A glutamate on one strand of this target draws a crowd. In the starting model, arginines from the binder pair with its charge, a tyrosine hydrogen-bonds to it and a leucine rests against it. The target is a protease inhibitor I42 family protein from Streptomyces, possibly just one domain of it, and the binder is a nanobody. All the structures and binding effects here come from computation, with none measured.

Target sequence: MTREGPTSEVTAFGGSVVIQLPESPTTGYRWELEGENDRVHIASSTFEEIRHAERLAGGGGMRIVRLDVIGAEPLRLGFALRRQWDTEPIERRVVVVTFAD

Starting nanobody: DVQLQASGGGSVQAGGSLRLSCVASQNLSERWVLGWYRQVPGSQRERVALIFGTDITYAGSVEGRFTISRDNAKNSIYLQMNNLKPEDSAVYYCRAAYRGEYWGQGTQVTVSS

Co-folded model of the target and the binder:
């Protein structure tokens, strides 16, 4: 059963956007961009550990997804949290991308 | 260029309701990101509500009490505010974003205990 997580908004600058999603690496769950979109190219997807998460829960951090985006019309991006062998994600989130200029 | 005109603010007692309206100078389609923000003096402007197509989100402090809506035929964005609290007092701004962003002039909401 897939949970719908909160919707967030980020602003793209110079054709780039950075999206941060909470993730726990010890569980094997990873955030992945869903679907194909000709306006979007994944430049990187890296994990950064959060010190506060270590004190509270024994590990955790943020998935940092850097995207190159084309155009200036708002985008709706879907992200899914799943393990490599799962066919269904446990959570989905929507990120709305706006363009200041 | 898009101009936004906000209205509907005022003074109410805690527990009361207000409906904010924002009229745009041109058509706002489902392709626009629309929202309401608020600001108290000395603080950063914060998002209260956002609507983009069928995606709607609220600040946690207003969820269940506020409802954002749109009427594309009237080029209008609304914020229904129920069960108002003193901490909701602020200047409320509408925002419309498509290729760039545009802001309304603000409307003051004052909630007395």
């Amino acid at each position: 059963m897939t949970r719908e997580g909160p919707t967030s908004e980020v602003t793209a600058f110079g054709g780039s956007v950075v999206i941060q999603l909470p993730e726990s690496p010890t569980t094997g769950y990873r955030w992945e961009l869903e679907g194909e979109n000709d306006r979007v190219h994944i430049a990187s997807s890296t994990f950064e550990e959060i010190r506060h998460a270590e004190r509270l829960a024994g590990g955790g951090g943020m998935r940092i997804v850097r995207l190159d985006v084309i155009g200036a019309e708002p985008l709706r991006l879907g992200f899914a949290l799943r393990r490599q062998w799962d066919t269904e994600p446990i959570e989905r989130r929507v990120v709305v991308v706006t363009f200041a200029d | 260029d898009v101009q936004l005109q906000a209205s509907g603010g005022g003074s109410v007692q805690a527990g009361g309701s207000l409906r904010l309206s924002c009229v745009a100078s041109q058509n706002l389609s489902e392709r626009w990101v629309l929202g309401w923000y608020r600001q108290v003096p000395g603080s950063q402007r914060e998002r209260v509500a956002l609507i983009f197509g069928t995606d709607i989100t609220y600040a946690g402090s207003v969820e269940g009490r506020f409802t954002i809506s749109r009427d594309n035929a009237k080029n209008s964005i609304y914020l229904q505010m129920n069960n108002l609290k003193p901490e909701d007092s602020a200047v409320y701004y509408c925002r419309a974003a498509y290729r760039g962003e545009y802001w309304g002039q603000g409307t003051q909401v004052t909630v007395s205990s």

Numbering runs sequentially along each chain, with no antibody scheme. The glutamate is target Glu9, and its partners are binder Tyr37, Arg47, Leu50 and Arg95. Each candidate makes one substitution in the working design, the best binder so far, and is compared with it.

Problem: A colleague thinks L50F binds more poorly than the working design. Is that so?

Solution: No, predicted binding is comparable. Binder Leu50, in CDR2, touches target Glu9, and the larger phenylalanine also reaches Thr7, Ser8 and Val96. Meanwhile, binder Val33 loses touch with target Val96, so the gains and the loss may cancel. Leucine stays.

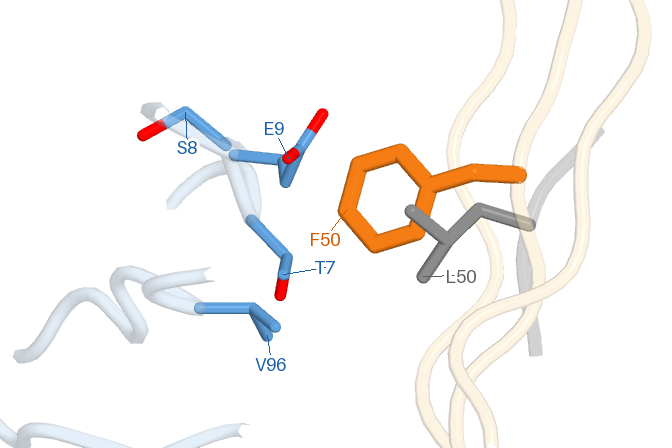
L50F beside target Thr7, Ser8, Glu9 and Val96, with the old side chain gray, the new one orange and target residues blue. Dashes in these pictures mark polar contacts in a single prediction; the discussion ignores those that don't recur across predictions.

Problem: Does L50P cost anything in binding?

Solution: No, binding is predicted to hold. Proline keeps the contact with target Glu9. Binder Arg47 adds hydrogen bonds to the Glu9 backbone and to target Thr11, while binder Val33 again parts from target Val96. Position 50 seems tolerant of different nonpolar shapes, but with no gain, leucine remains.

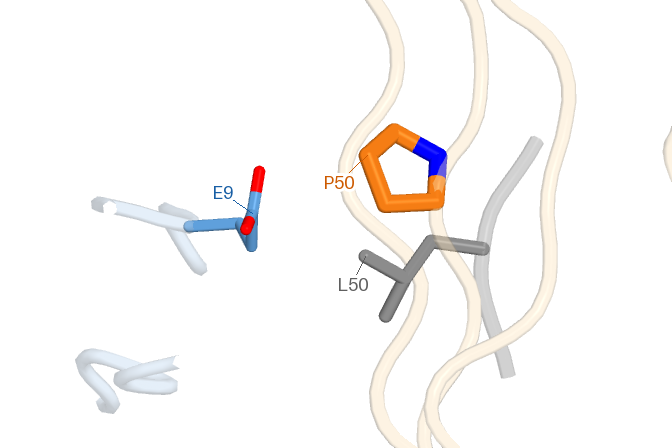
L50P next to target Glu9.

Problem: In which direction does Y98H shift affinity?

Solution: Downward, in the prediction. Binder Tyr98, in CDR3, lies against Glu73 and Pro74 in a target loop. Histidine keeps only Glu73, which binder Arg99 now touches too. Aromatic rings sit well against proline, and the smaller ring's loss of Pro74 probably explains the drop. The working design keeps tyrosine.

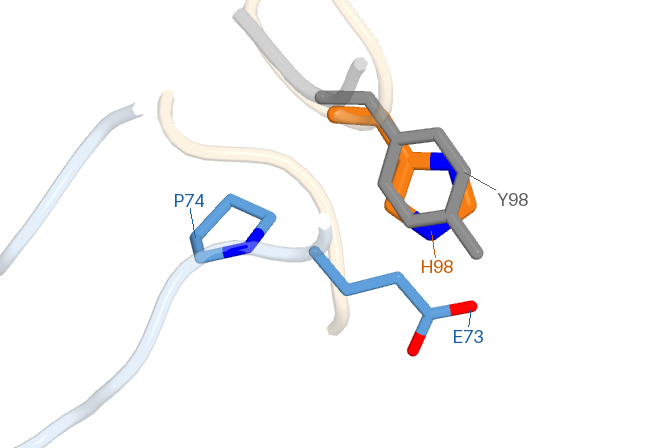
Y98H with target Glu73 and Pro74.

Problem: Would R31P be expected to raise or lower binding?

Solution: Lower it, most likely. Binder Arg31, in CDR1, forms a salt bridge with target Glu73. Proline has neither the charge nor the reach for that, and only grazes target Pro74. The missing bridge is the simplest explanation, though proline also constrains the backbone. Arginine is retained.

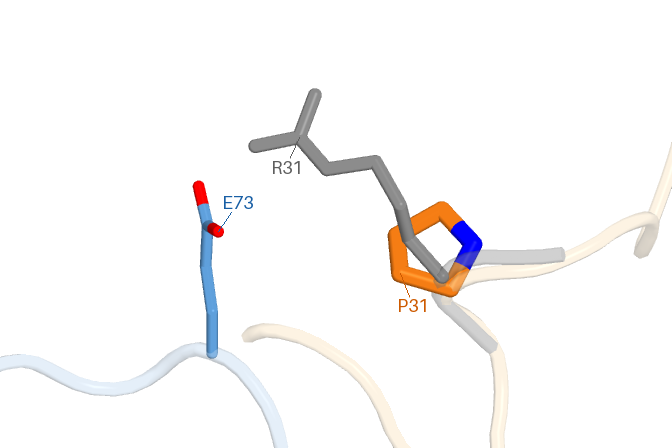
R31P near target Glu73.

Problem: Would T57S bind better or worse than the working design?

Solution: Better, according to the model. Binder Thr57, in CDR2, hydrogen-bonds to the backbone of target Thr7. Serine preserves that bond and also nestles against Thr7, perhaps because shedding a methyl group allows a closer approach. Elsewhere, binder Arg99 picks up contact with target Glu73. T57S joins the working design.

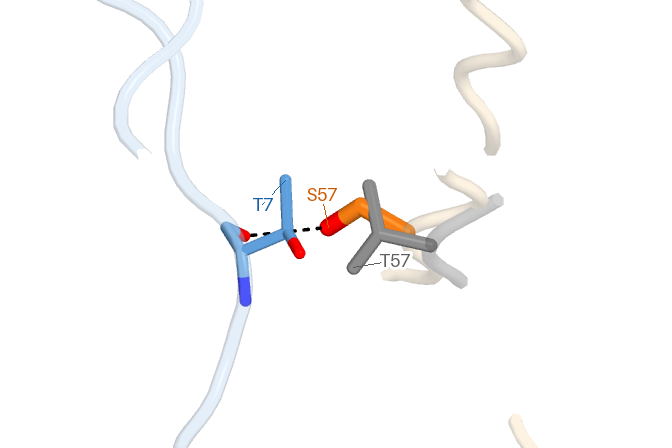
T57S alongside target Thr7.

Problem: Does D55L tend to improve or spoil binding?

Solution: It improves predicted binding. Binder Asp55, in CDR2, has a salt bridge with target Arg76 and touches Val94, whereas leucine simply leans against Arg76. Binder Arg47 gains a hydrogen bond to the target Thr7 backbone as binder Ser57 loses its own. Binder Leu50 also leaves target Glu9, and binder Tyr98 drops a hydrogen bond to target Glu73.

These contacts do not readily explain a gain. Possibly leucine suits the nonpolar stem of the arginine, while the short aspartate pays more for shedding water than its salt bridge returns. D55L is carried forward.

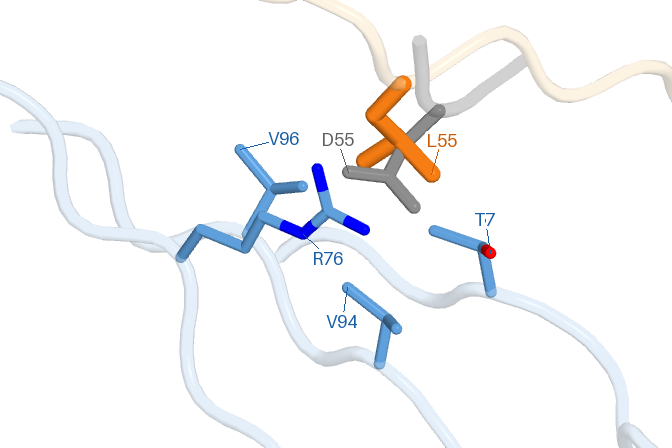
D55L among target Thr7, Arg76, Val94 and Val96.

Problem: My colleague expects E101Y to bind more poorly than the working design. Does the model agree?

Solution: No, it predicts stronger binding. Binder Glu101, in CDR3, has no lasting contact with the target. Tyrosine hydrogen-bonds to target Thr11 and Thr98 and lays its ring along Thr98, Phe99 and Ala100, while binder Arg95 gives up a hydrogen bond to Thr98. The new contacts may help, and so may removing a negative charge from a binder that faces an acidic site. The working design now carries T57S+D55L+E101Y.

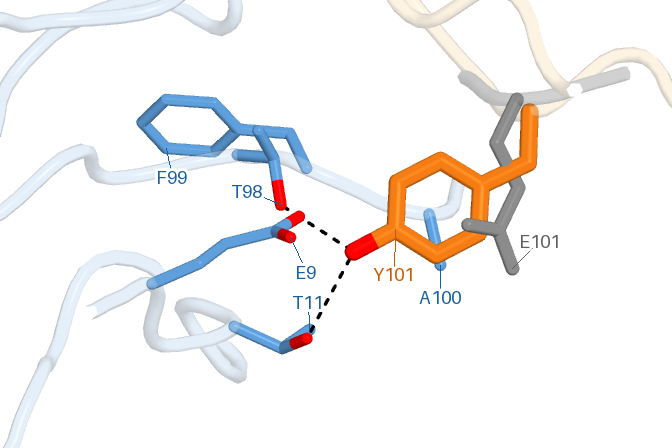
E101Y with target Glu9, Thr11, Thr98, Phe99 and Ala100.

Problem: Is there a binding cost to F52Y?

Solution: Yes, a large predicted one. Binder Phe52, in CDR2, sits against target Pro74, Leu75, Arg76 and Val96, a largely nonpolar patch. With tyrosine, the model cannot place the binder reliably, so there are no new contacts to read. The added hydroxyl may lack room or a hydrogen-bonding partner there. Phenylalanine stays.

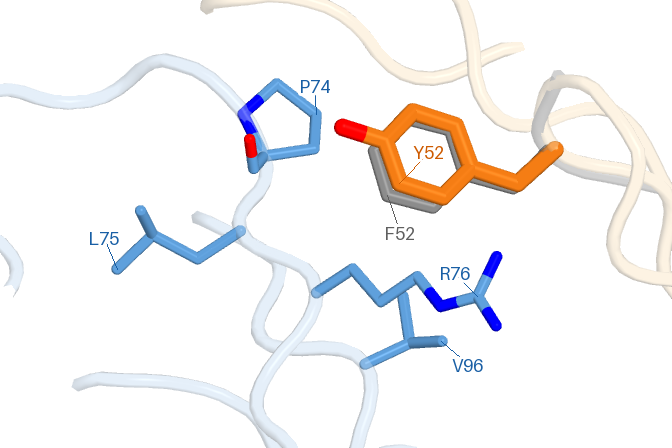
F52Y laid onto the earlier design's pose, with target Pro74, Leu75, Arg76 and Val96.

Problem: Which way does Y98E move affinity?

Solution: Sharply downward, by prediction. In the current model, binder Tyr98 again hydrogen-bonds to target Glu73 and rests on Glu73 and Pro74. Glutamate gives that up and puts a negative charge near Glu73. Binder Arg47 also loses its bond to the target Thr7 backbone, and binder Phe52 slips off target Leu75. Repulsion on top of the lost ring contact would explain why this drop is steeper than histidine's. The candidate is set aside.

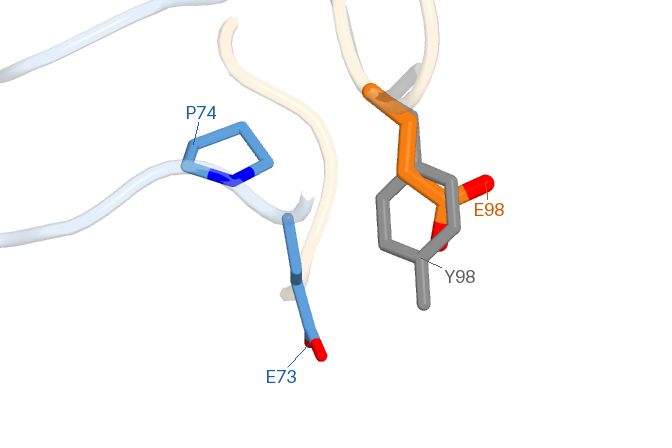
Y98E beside target Glu73 and Pro74.

Problem: Relative to the working design, should L55H raise or lower binding?

Solution: Lower it, the model says. Histidine keeps binder Leu55's contact with target Arg76 and adds Val94, so the contacts alone do not account for the decline. A rigid, polar ring may fit here less comfortably than leucine, which is kept.

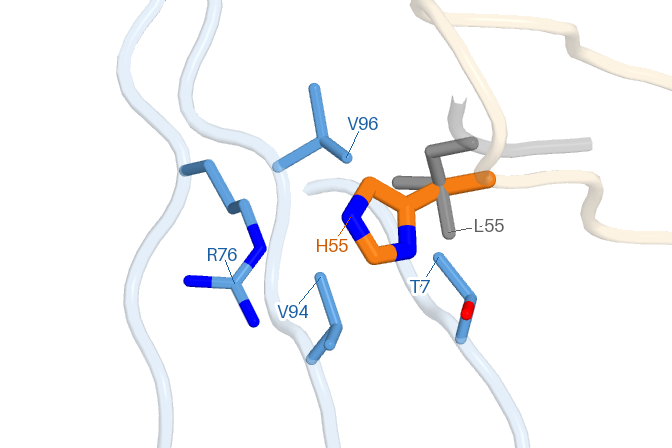
L55H near target Thr7, Arg76, Val94 and Val96.

Problem: Is S29N a better or worse binder than the working design?

Solution: Neither; it is predicted to be about the same. Binder Ser29 belongs to CDR1, but neither it nor asparagine makes sustained contact with the target. Swapping small polar residues off the interface plausibly matters little, and serine remains.

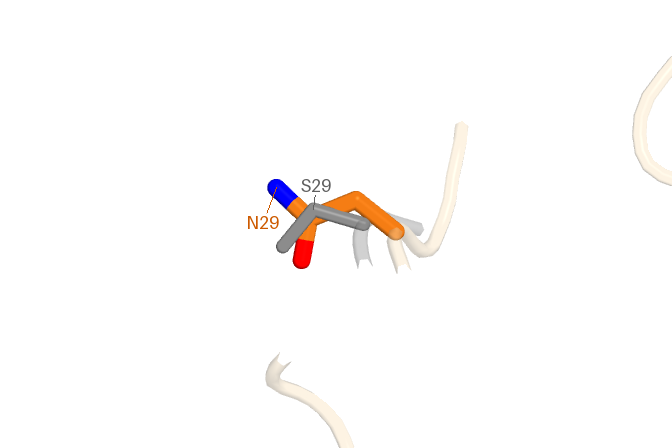
L55W is not shown here; the view is of S29N, with no target residue close enough to be drawn.

Problem: Is L55W likely to improve or spoil binding?

Solution: It spoils predicted binding badly. Tryptophan abandons the contact binder Leu55 has with target Arg76 and lies against Thr7, Val94 and Val96 instead. Binder Val33 loses target Val96, binder Arg47 loses its bond to the target Thr7 backbone, and binder Ser57 trades its snug contact with Thr7 for a hydrogen bond. The bulky ring appears to unsettle its neighbors, and the substitution is dropped.

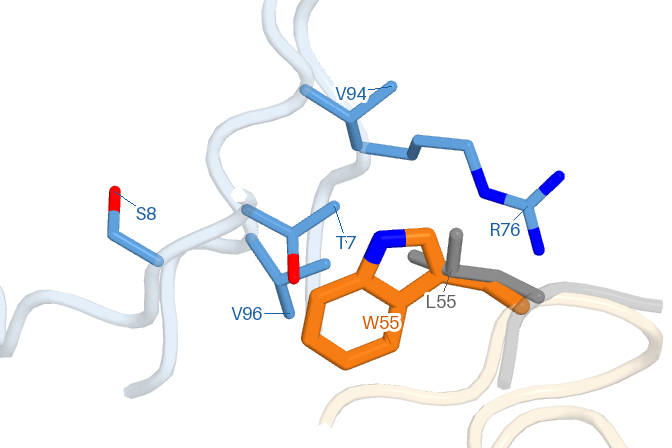
L55W with target Thr7, Ser8, Arg76, Val94 and Val96.

Problem: Is my colleague right that V33T weakens binding?

Solution: Yes, and the predicted loss is large. Binder Val33, in CDR1, fits against target Pro74, Val96 and Thr98. Threonine has nearly the same shape, with a hydroxyl in place of a methyl, yet the candidate yields no trustworthy bound arrangement. That suggests this spot needs a nonpolar group as well as the right size. Valine stays.

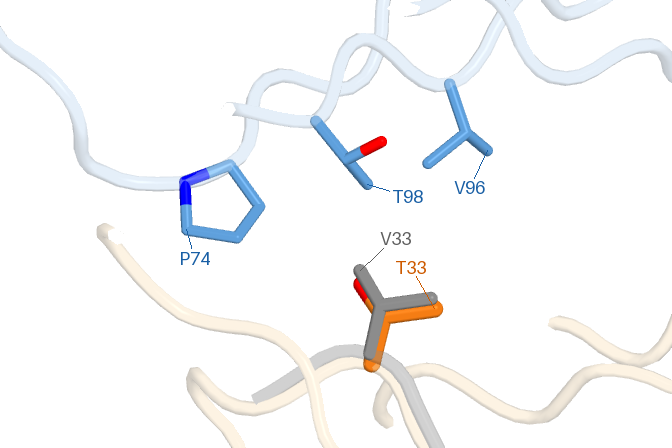
V33T laid onto the earlier design's pose, with target Pro74, Val96 and Thr98.

Problem: Does G100W cost us any binding?

Solution: Yes, a great deal in the model. Binder Gly100, in CDR3, makes a backbone-to-backbone hydrogen bond with target Phe99. Tryptophan loses it and touches target Asp101 instead. Glycine, with no side chain and unusual backbone freedom, probably lets the chains approach in a way tryptophan cannot. Glycine is kept.

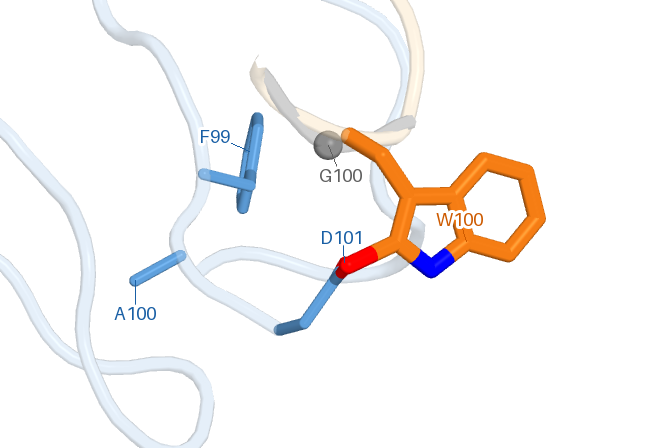
G100W next to target Phe99, Ala100 and Asp101.

Problem: In which direction would you expect F52N to shift affinity?

Solution: Far downward, the prediction says. As with tyrosine, the model finds no dependable placement for the binder. Small, polar asparagine is unlikely to cover target Pro74, Leu75, Arg76 and Val96 as binder Phe52 does. Both replacements bring a polar group to this patch, which may be their shared problem. The working design is unchanged.

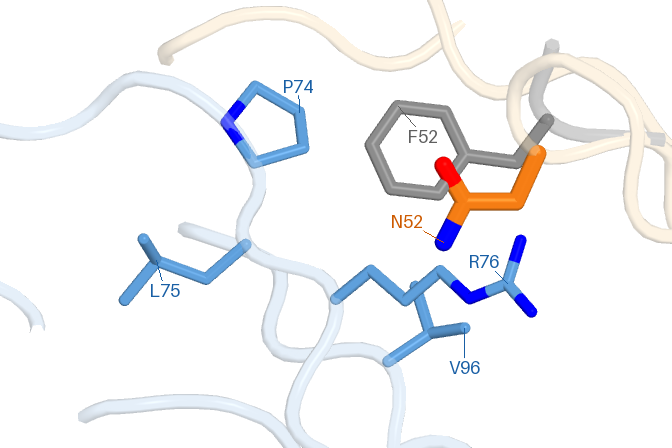
F52N laid onto the earlier design's pose, with target Pro74, Leu75, Arg76 and Val96.

Problem: Would L55E raise or lower binding?

Solution: Neither; expected binding is about level. Like binder Leu55, glutamate lies against target Arg76, but it also forms a salt bridge with it, touches Val94 and hydrogen-bonds to Thr7. The bond to the target Thr7 backbone passes from binder Arg47 back to Ser57. Since glutamate matches leucine while aspartate trails it, a longer aliphatic chain may matter more here than charge. Leucine stays.

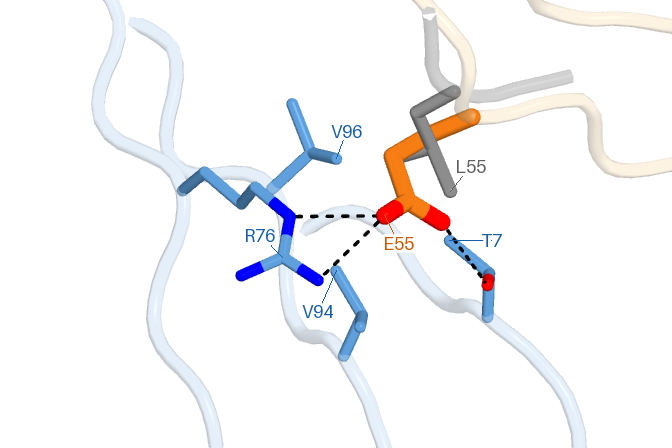
L55E among target Thr7, Arg76, Val94 and Val96.

Problem: Would Y101N bind better or worse than the working design?

Solution: About the same, as modelled. Asparagine gives up binder Tyr101's contacts with target Thr11, Thr98, Phe99 and Ala100. Its side chain instead hydrogen-bonds to the target Phe99 backbone, and its own backbone bonds to target Asp101. Binder Gly100 loses its bond to Phe99, while binder Arg95 regains one to target Thr98. The ring is apparently dispensable, so the earlier gain may reflect replacing glutamate with a neutral residue that can hydrogen-bond. Tyrosine is retained.

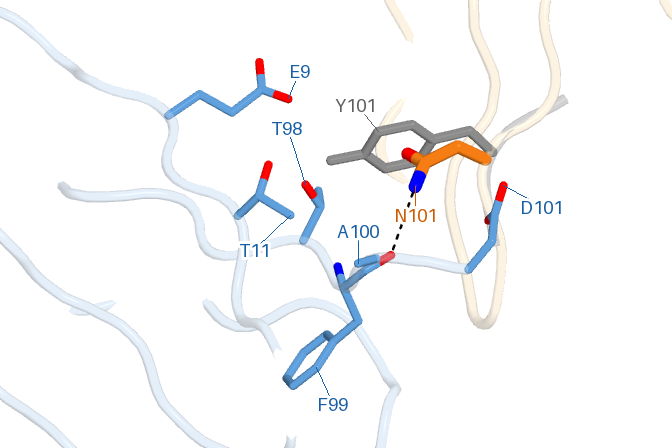
Y101N with target Glu9, Thr11, Thr98, Phe99, Ala100 and Asp101.

The best design overall is T57S+D55L+E101Y. It is predicted to bind far better than the starting nanobody, and its interface is modelled with confidence.

Final sequence: DVQLQASGGGSVQAGGSLRLSCVASQNLSERWVLGWYRQVPGSQRERVALIFGTLISYAGSVEGRFTISRDNAKNSIYLQMNNLKPEDSAVYYCRAAYRGYYWGQGTQVTVSS

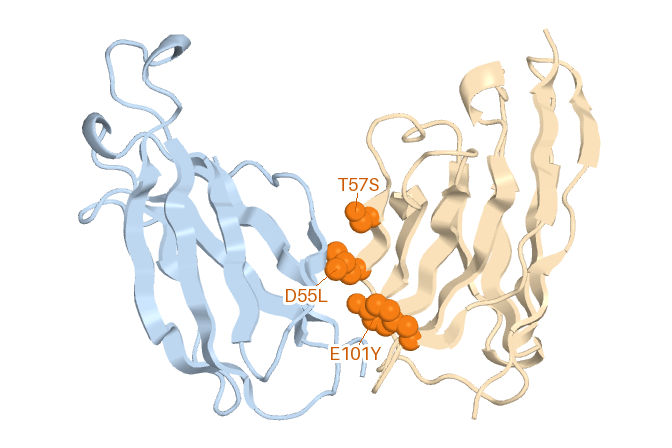
The whole final complex, with the target pale blue, the binder pale orange and the side chains that differ from the start as orange spheres.

For this target, the predictions favor a nonpolar center, with binder Val33 and Phe52 covering the patch around target Pro74 and Val96. Around it, they favor Arg31 pairing with target Glu73, Tyr98 lying across target Glu73 and Pro74, and Gly100 meeting the target Phe99 backbone. Binder Tyr37, Arg47 and Arg95 engage target Glu9 in both the starting and final models, though no candidate tests them.

At the edges, the predictions favor serine at binder position 57, leucine or glutamate at 55 beside target Arg76, and a neutral hydrogen-bonding residue such as tyrosine or asparagine at 101. Binder positions 29 and 50 tolerate the substitutions tried. The things to avoid, by these predictions, are polar groups at binder positions 33 and 52, proline at 31, histidine or an acid at 98, histidine or tryptophan at 55, and bulk at 100.